Editing a minibinder against an octanoyltransferase

The target is an octanoyltransferase from Silvanigrellales: MEIKYLGLMPYSDALGLMESMHAEIVANPFKEGVILVVQHPPTVTMGKRELFEDMIVPPEQLKYKGVAYHKIDRGGSVTVHEPGQIVIYPIFHIDKQKQSVRSYVNHLEEAMIETAQHYGVAANRDEINPGVWVGQNKIGAVGIRILNKVTKHGIAFNVNNSLETFTTIVPCGLRGRGVINLESAVNENKSLTICESKIINIDEVSKILAEKIREKLFK

The starting binder has 64 residues: MDTAKVPANDVYYDADLGAYVTDDGYYVKDGNLYDPDGNILLEKIDDNFDLYLKDDFLYFKRRR

The two are predicted to dock like this:
């Protein structure tokens, strides 16, 4: 399973690539899957639930804040992408890879949890709210769809992003909860020591997270 | 083997509901399989169940 590191890419370009690769595997189920690793400029996406009450900034106003808006076919409602957030799209035939739907989601969550643990951050699932959490703050999200037995979309994991684009929405988990990135969690986790703030290299995190996903999905 | 199947070509995970939803509106939530009208087709079992998308069906199977 190849991992392709795409860097910072407009959401529409990454979506087009993901859709093309999805279609190729649908047409040929024996085609080897791919893991796309990307970052996006500030972007709001609306998924299938279309809960517009979760948008603080209306879609037509986002462009004036330099934020792209896309309505897409992933699960859930609204979410955000921005520079410093890792986005990973695993695209593969779920049945040919012997993956169950639940184990697929569990593997994605475990990969994010283990990546945080590599940096000394205790991340967990929440009993009620989906995603990966550090205390009451969401660090990672899962938004997938499986169409014609081929996976689409994937995960978003906050590394060193500003979190400013999140102020345009009320994402899942802001019901008395917030968002966090890995760099902040690392520095808060060590707040009892007088040490310099650590800078987290997103390229390093991207490699760790993508390799853990590949390992869990393709043992 | 405790198994059930419903037609599905398309499954998404609805993170707001904590549910897996099919194209025809069948859904899996809290270990229960529901039809589109909200009737339970397979009752909650322990965490040993799994979901397989195969042959245009979503199979609800106990892992052991």
């Amino acid at each position: 399973m190849e991992i392709k590191y795409l860097g910072l890419m407009p959401y529409s370009d990454a979506l087009g690539l993901m859709e093309s690769m999805h279609a190729e595997i649908v047409a040929n189920p024996f085609k080897e899957g791919v893991i796309l690793v990307v970052q996006h400029p500030p972007t709001v996406t609306m998924g299938k639930r279309e809960l517009f009450e979760d948008m603080i900034v209306p879609p037509e106003q986002l462009k004036y804040k330099g934020v792209a808006y896309h309505k897409i076919d992933r699960g859930g409602s609204v979410t955000v992408h921005e520079p410093g957030q890792i986005v990973i799209y695993p695209i593969f035939h779920i049945d040919k890879q012997k993956q169950s739907v639940r184990s697929y989601v569990n593997h994605l969550e475990e990969a994010m949890i283990e990546t945080a643990q590599h940096y000394g951050v205790a991340a967990n699932r929440d009993e009620i709210n989906p995603g990966v959490w550090v205390g009451q703050n969401k660090i990672g999200a899962v938004g997938i769809r499986i169409l014609n037995k081929v996976t689409k979309h994937g995960i978003a994991f906050n590394v060193n992003n500003s979190l400013e684009t999140f102020t345009t929405i009320v994402p899942c988990g802001l019901r008395g909860r917030g968002v966090i990135n890995l760099e902040s969690a690392v520095n808060e986790n060590k707040s009892l020591t007088i040490c310099e703030s650590k800078i987290i290299n997103i390229d390093e995190v991207s490699k760790i997270l993508a390799e853990k996903i590949r390992e869990k999905l393709f043992k | 083997m405790d198994t059930a199947k419903v037609p599905a070509n398309d499954v998404y995970y609805d993170a707001d509901l904590g549910a897996y939803v099919t194209d025809d509106g069948y859904y899996v939530k809290d270990g229960n399989l529901y039809d589109p009208d909200g009737n339970i087709l397979l009752e909650k079992i322990d965490d040993n169940f799994d979901l397989y998308l195969k042959d245009d069906f979503l199979y609800f199977k106990r892992r052991r």

All structures and binding effects here are computed by a model, not measured.

Problem: Round 1 edits binder Val11 to Asp, Leu53 to Ile and Leu58 to Trp. Val11 shares a backbone hydrogen bond with target Ile146, Leu53 rests against target Ile146 and Lys149, and Leu58 grazes target Val101. What happens to binding?

Solution: Predicted binding gets far weaker, and the model cannot place the binder reliably. Charge or altered bulk may disturb this hydrophobic patch, but no single edit can be blamed. The starting binder remains the working design.

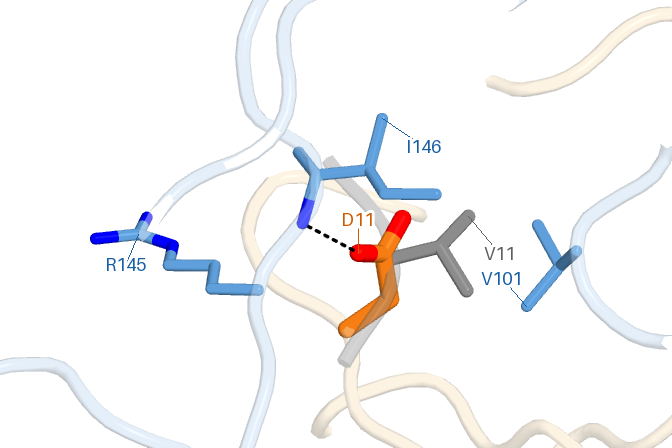
Binder Val11 to Asp near target Val101, Arg145 and Ile146, with the old side chain gray, the new one orange and target residues blue. Here and below, any dashes link polar atoms that lie close in one sampled model; the discussion ignores those that don't recur across predictions.

Problem: Binder Asp10 lies against target Arg145 and Leu147, forming a salt bridge with the arginine. Suppose we introduce Asp10 to Glu. How does binding respond?

Solution: Predicted binding stays about level, and the edit is dropped. The longer glutamate keeps those contacts and also bridges to target Lys48, perhaps gaining little because water competes for surface charges.

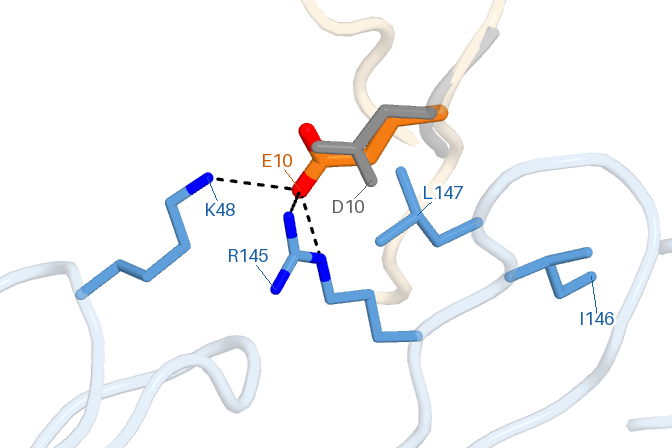
Binder Asp10 to Glu near target Lys48, Arg145 and Leu147.

Problem: Binder Tyr12 touches target Lys48, Gly75 and Arg145, while the Phe49 and Leu51 backbones hydrogen-bond to target Arg102 and Val101, respectively. Is Tyr12 to Phe, with Phe49 to Gln and Leu51 to Pro, worth synthesizing for tighter binding?

Solution: No, it is predicted to bind far worse, with no dependable placement. Proline is a plausible culprit, since it lacks the backbone NH used in strand pairing.

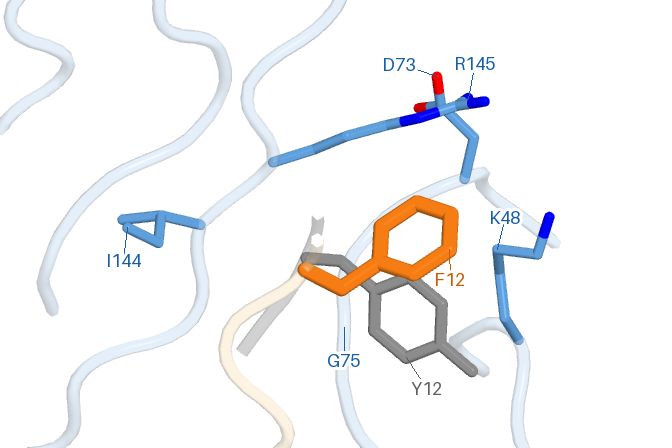
Binder Tyr12 to Phe near target Lys48, Gly75 and Arg145.

Problem: Binder Leu17 sits in a loop against target Arg49. Which way does Leu17 to Ile shift affinity?

Solution: Predicted affinity rises, and the edit joins the working design. Ile17 only brushes target Arg49, so its own contacts do not explain the gain. Elsewhere, the backbone of binder Asp47 picks up a hydrogen bond to target Arg102.

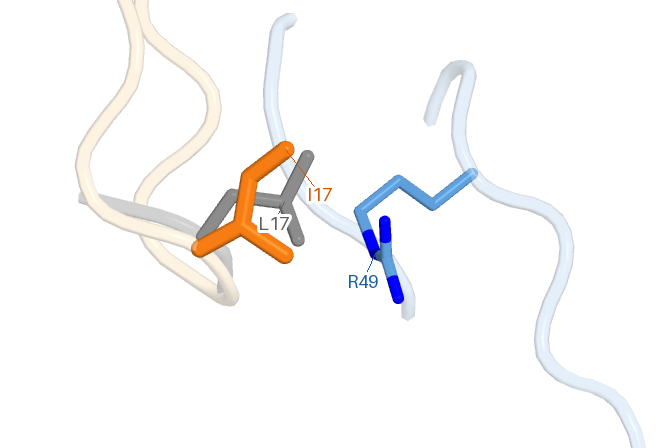
Binder Leu17 to Ile beside target Arg49.

Problem: Binder Phe49, on a strand, leans on target Arg102 and hydrogen-bonds to it through the backbone. What happens if we go with Phe49 to Ile?

Solution: Very little, the model predicts, so Phe49 stays. Isoleucine keeps the bond but loses the packing. A backbone bond to target Arg102 shifts from binder Asp47 to Asp46, and binder Tyr52 reaches target Gln99, possibly compensating.

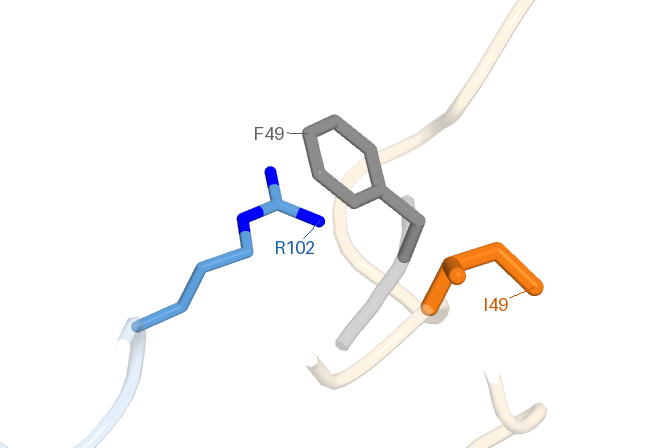
Binder Phe49 to Ile beside target Arg102.

Problem: Suppose we introduce binder Phe49 to Glu at that same contact with target Arg102. What does binding do?

Solution: Predicted binding decreases, despite a new salt bridge from binder Asp56 to target Lys149. Like isoleucine, glutamate keeps the backbone bond and loses the packing, so the extra cost may come from adding charge near binder Asp46, Asp47 and Asp50.

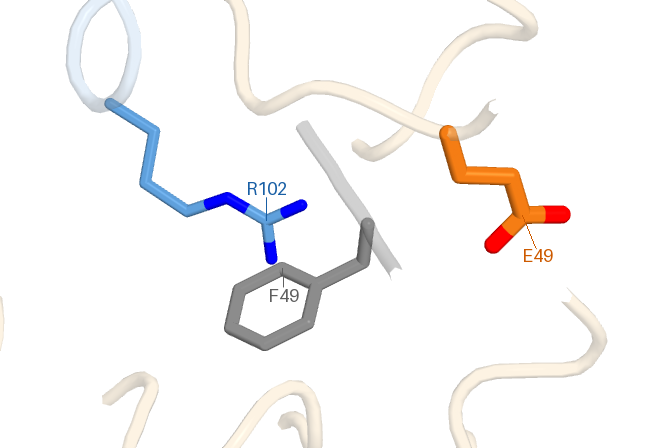
Binder Phe49 to Glu beside target Arg102.

Problem: Binder Asp50 touches target Ser100, Leu53 meets target Ile146 and Lys149, and Asp55 skims that lysine. Is a variant with Asp50 to Glu, Leu53 to Arg and Asp55 to Ser worth making?

Solution: No, computed binding is far worse, and no convincing complex emerges. Arginine may suit target Ile146 poorly, though the three edits cannot be separated here.

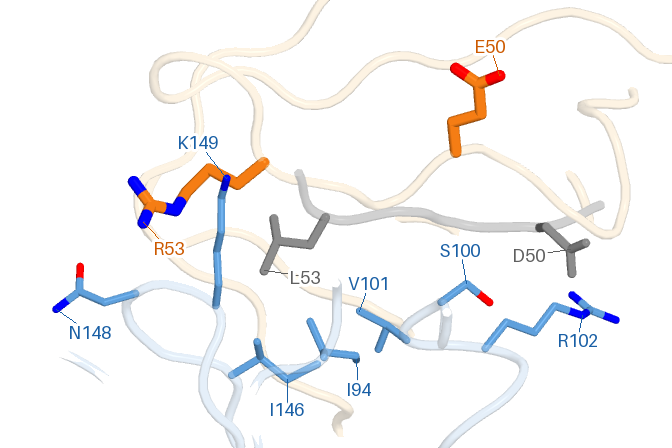
Binder Leu53 to Arg and Asp50 to Glu near target Ser100, Ile146 and Lys149.

Problem: Binder Tyr12 contacts target Lys48, Gly75 and Arg145; Tyr20 covers target Val101, Arg102 and Val105; and Leu53 meets target Ile146 and Lys149. Which way do Tyr12 to Met, Tyr20 to Phe and Leu53 to Gln move affinity?

Solution: Sharply downward, in the prediction. Met12 and Phe20 keep their neighbors, but Gln53 trades its packing for a backbone hydrogen bond to target Lys149, and binder Phe49, Tyr52 and Lys54 lose contacts. A polar residue at position 53 may loosen that whole strand.

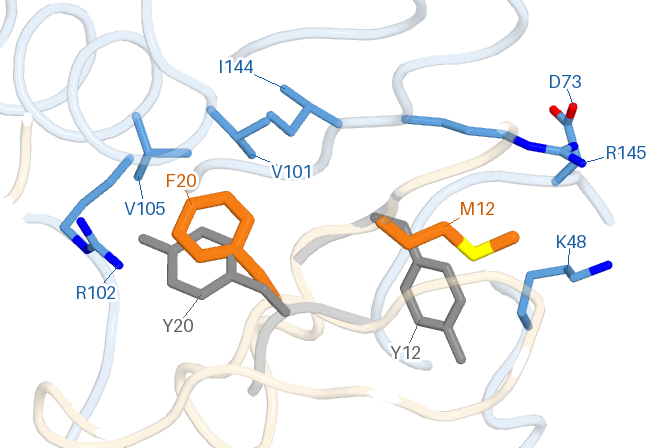
Binder Tyr12 to Met and Tyr20 to Phe near target Lys48, Val101, Arg102, Val105 and Arg145.

Problem: Binder Asp23 forms a salt bridge with target Arg145, Tyr52 touches target Ser100, and Lys54 touches target Asp95. What happens with Asp23 to Glu, Tyr52 to Trp and Lys54 to Arg?

Solution: Predicted binding improves, and all three enter the working design. Glu23 loses the bridge and Arg54 only grazes target Asp95 and Lys149, but Trp52 spreads across target Lys98, Gln99 and Ser100. The broader ring may be responsible, although it is not tested alone.

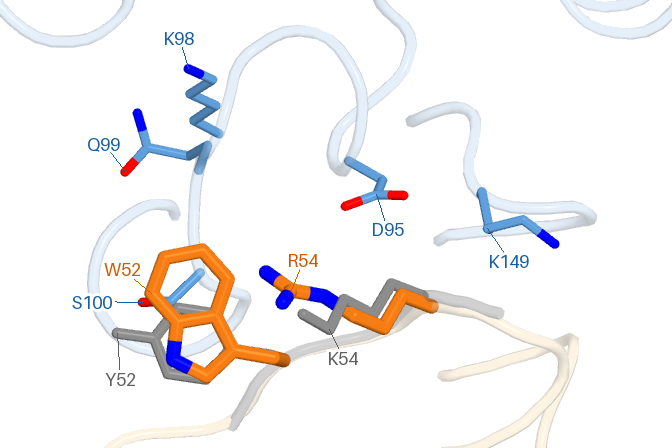
Binder Tyr52 to Trp and Lys54 to Arg near target Asp95, Lys98, Gln99, Ser100 and Lys149.

Problem: Binder Val11 pairs with the backbone of target Ile146, Asn32 has no lasting target contact, and Trp52 covers target Lys98 through Ser100. If we introduce Val11 to Phe, Asn32 to Tyr and Trp52 to Tyr, what follows?

Solution: Modelled binding falls steeply, and the binder's position becomes uncertain. Tyr52 is tolerated in earlier designs, so suspicion leans toward the added bulk at position 11 or 32.

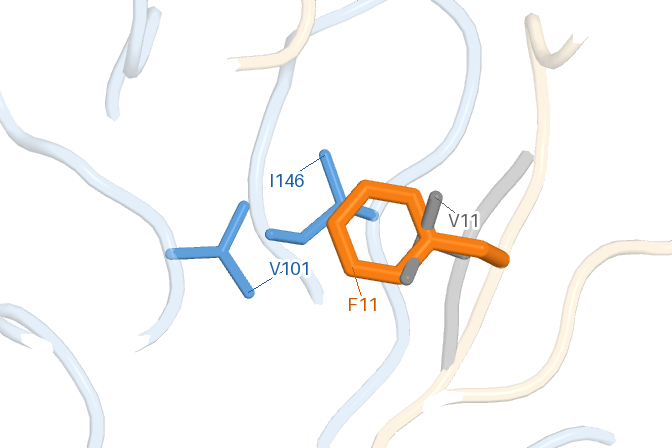
Binder Val11 to Phe near target Val101 and Ile146.

Problem: Binder Asp10 still touches target Leu147 and bridges to target Arg145. Is Asp10 to Glu worth synthesizing in the current working design?

Solution: Probably not; predicted binding looks unchanged, and Asp10 stays. The extra salt bridge to target Lys48 returns, again with no evident benefit.

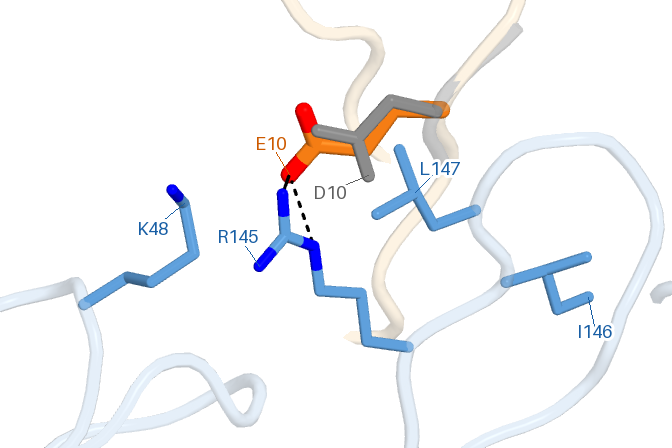
Binder Asp10 to Glu near target Lys48, Arg145 and Leu147.

Problem: Binder Asp55, in a loop, lightly contacts target Lys149. In which direction does Asp55 to Arg shift affinity?

Solution: Predicted affinity drops a long way, although the contact remains just as light. Charges act at a distance, so the likely cause is repulsion from the lysine replacing attraction.

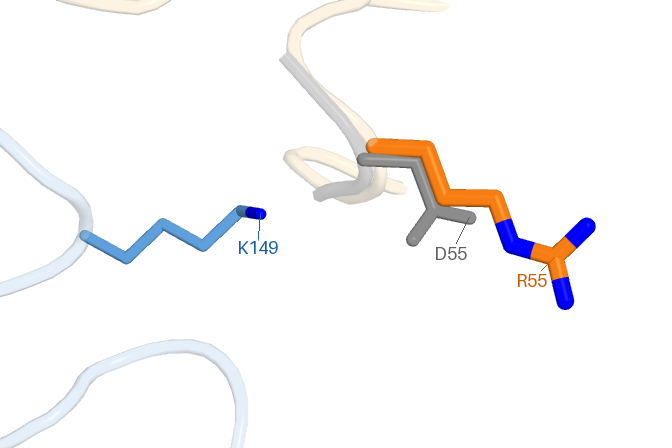
Binder Asp55 to Arg beside target Lys149.

Problem: Binder Tyr13 nestles against target Val105, Pro130 and Ile144, pairing backbones with the last. Asp14 forms a salt bridge with target Arg49, and Leu58 grazes target Val101. What happens with Tyr13 to Trp, Asp14 to Leu and Leu58 to Ile?

Solution: Computed binding gets much weaker. Trp13 loses the close fit and backbone bond, Leu14 touches target Arg49 and Gly75 without a salt bridge, and Ile58 loses steady contact. Binder Asp16 also releases target Ser77. An oversized ring and a missing charge probably outweigh the contacts gained elsewhere.

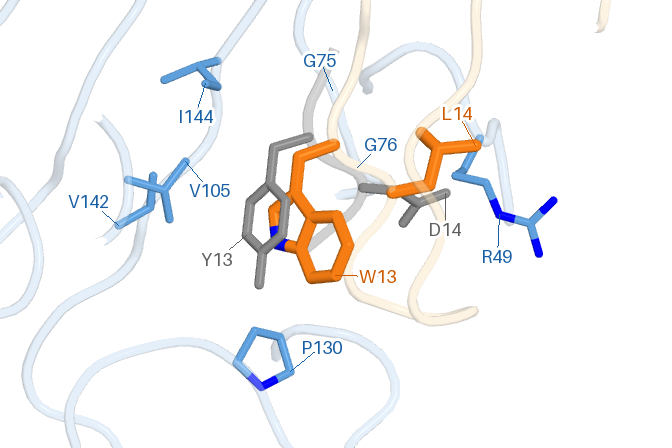
Binder Tyr13 to Trp and Asp14 to Leu near target Arg49, Gly75, Val105, Pro130 and Ile144.

Problem: Binder Asp10 meets target Arg145 and Leu147; Ala15, in a loop, skims target Gly76, Pro130 and Val142; and Phe49 leans on target Arg102. Suppose we introduce Asp10 to Glu, Ala15 to Gly and Phe49 to Tyr. How does binding respond?

Solution: Predicted binding increases, and the working design takes all three. Glu10 and Tyr49 keep the same partners, while Gly15 gains a backbone hydrogen bond with target Val142, which binder Tyr13 now touches too. Removing alanine's methyl group may let the loop settle closer, though the other edits could contribute.

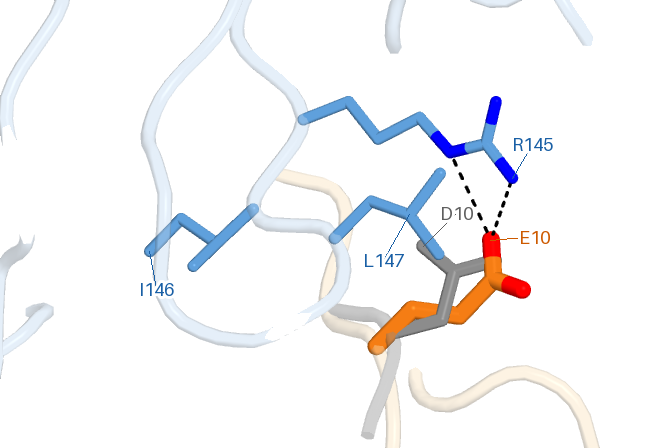
Binder Asp10 to Glu near target Arg145, Ile146 and Leu147.

Problem: Binder Ile45 lies in a loop without consistent target contact. Is Ile45 to Val worth making for tighter binding?

Solution: Probably not; the model expects about the same binding, and Ile45 stays. Valine does not engage the target either, which likely explains the indifference.

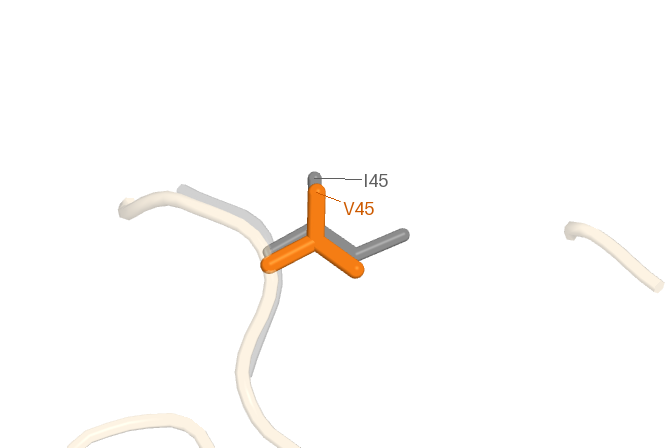
Binder Ile45 to Val, with no target residue close enough to draw.

Problem: Binder Asp50 touches and hydrogen-bonds to target Ser100, while Ile45 and Lys61 have no regular target partners. Which way do Ile45 to Val, Asp50 to Glu and Lys61 to Val move affinity?

Solution: Neither way appreciably, by prediction, so none is kept. Glu50 preserves aspartate's contacts, and both valines stay off the interface. Around target Arg102, binder Asp46 gains a salt bridge while Asp47 and Tyr49 lose contacts, changes that may cancel.

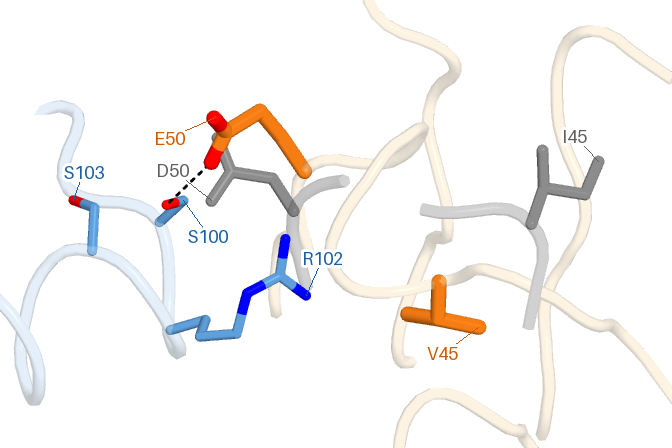
Binder Asp50 to Glu and Ile45 to Val, with target Ser100, Arg102 and Ser103.

Problem: Binder Gly15 shares a backbone hydrogen bond with target Val142. What happens if we go with Gly15 to Val?

Solution: Predicted binding gets weaker. The bond disappears, and valine merely brushes target Gly76, Pro130, Val142 and Gly143. Alanine lacks this bond too, suggesting that even a small side chain holds the backbones apart.

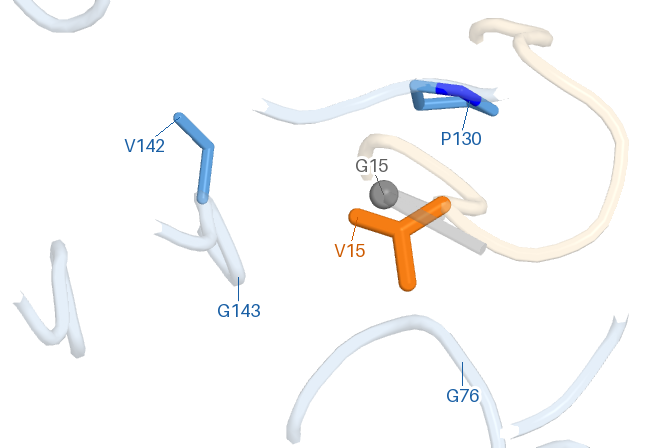
Binder Gly15 to Val near target Gly76, Pro130, Val142 and Gly143.

Problem: Binder Asp14 bridges to target Arg49 and touches target Gly76, Asp47's backbone bonds to target Arg102, and Asp50 bonds to target Ser100. What if we introduce Asp14 to Ser, Asp47 to Ile and Asp50 to Glu?

Solution: Predicted binding decreases, so the working design stands. Ile47 keeps its backbone bond, and Glu50 adds a hydrogen bond to target Ser103. Ser14 bonds to the backbone of target Gly76 but gives up the salt bridge, and binder Asp16 loses target Ser77. Those losses are the likeliest cause.

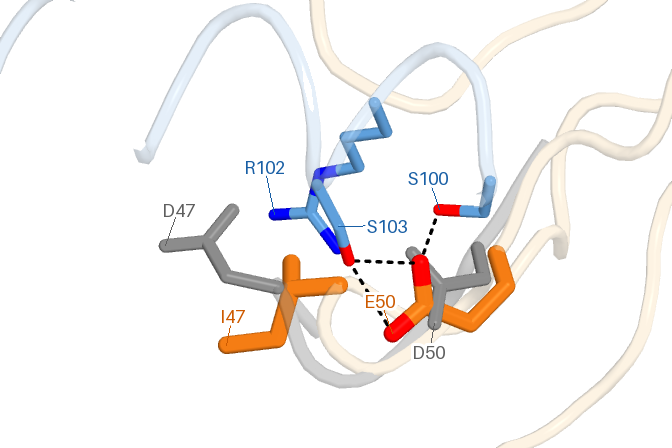
Binder Asp50 to Glu and Asp47 to Ile near target Ser100, Arg102 and Ser103.

The best design comes from round 14 and is predicted to bind far better than the start. It carries Asp10 to Glu, Ala15 to Gly, Leu17 to Ile, Asp23 to Glu, Phe49 to Tyr, Tyr52 to Trp and Lys54 to Arg.

Its sequence is: MDTAKVPANEVYYDGDIGAYVTEDGYYVKDGNLYDPDGNILLEKIDDNYDLWLRDDFLYFKRRR

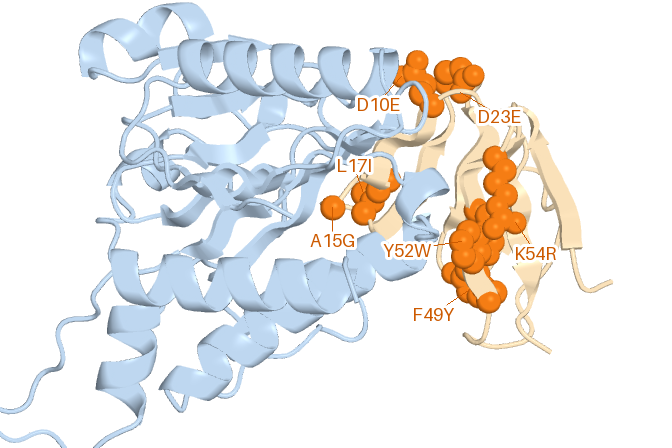
The final complex, with the target pale blue, the binder pale orange and side chains that differ from the start as orange spheres.

The predictions favor a binder that grips the target's backbone along two stretches. In the first, binder Val11, Tyr13 and Gly15 hydrogen-bond to target Ile146, Ile144 and Val142, with glycine apparently allowing the close approach. Acidic side chains support this pairing: Asp or Glu at binder position 10 for target Arg145, and binder Asp14 and Asp16 for target Arg49, where Ile17 is preferred to leucine.

In the second, the backbones of binder Tyr49 and Leu51 bond to target Arg102 and Val101. The favored design also has a broad aromatic at position 52 over target Lys98 through Ser100, leucine at 53 against target Ile146, and aspartate at 55 near target Lys149. Binder Tyr12 and Tyr20 add aromatic packing.

Single edits argue against valine at binder position 15, glutamate at 49 and especially arginine at 55. Combined edits suggest, less certainly, avoiding charge or bulk at 11, a larger ring at 13, loss of the acid at 14, proline at 51 and polar side chains at 53.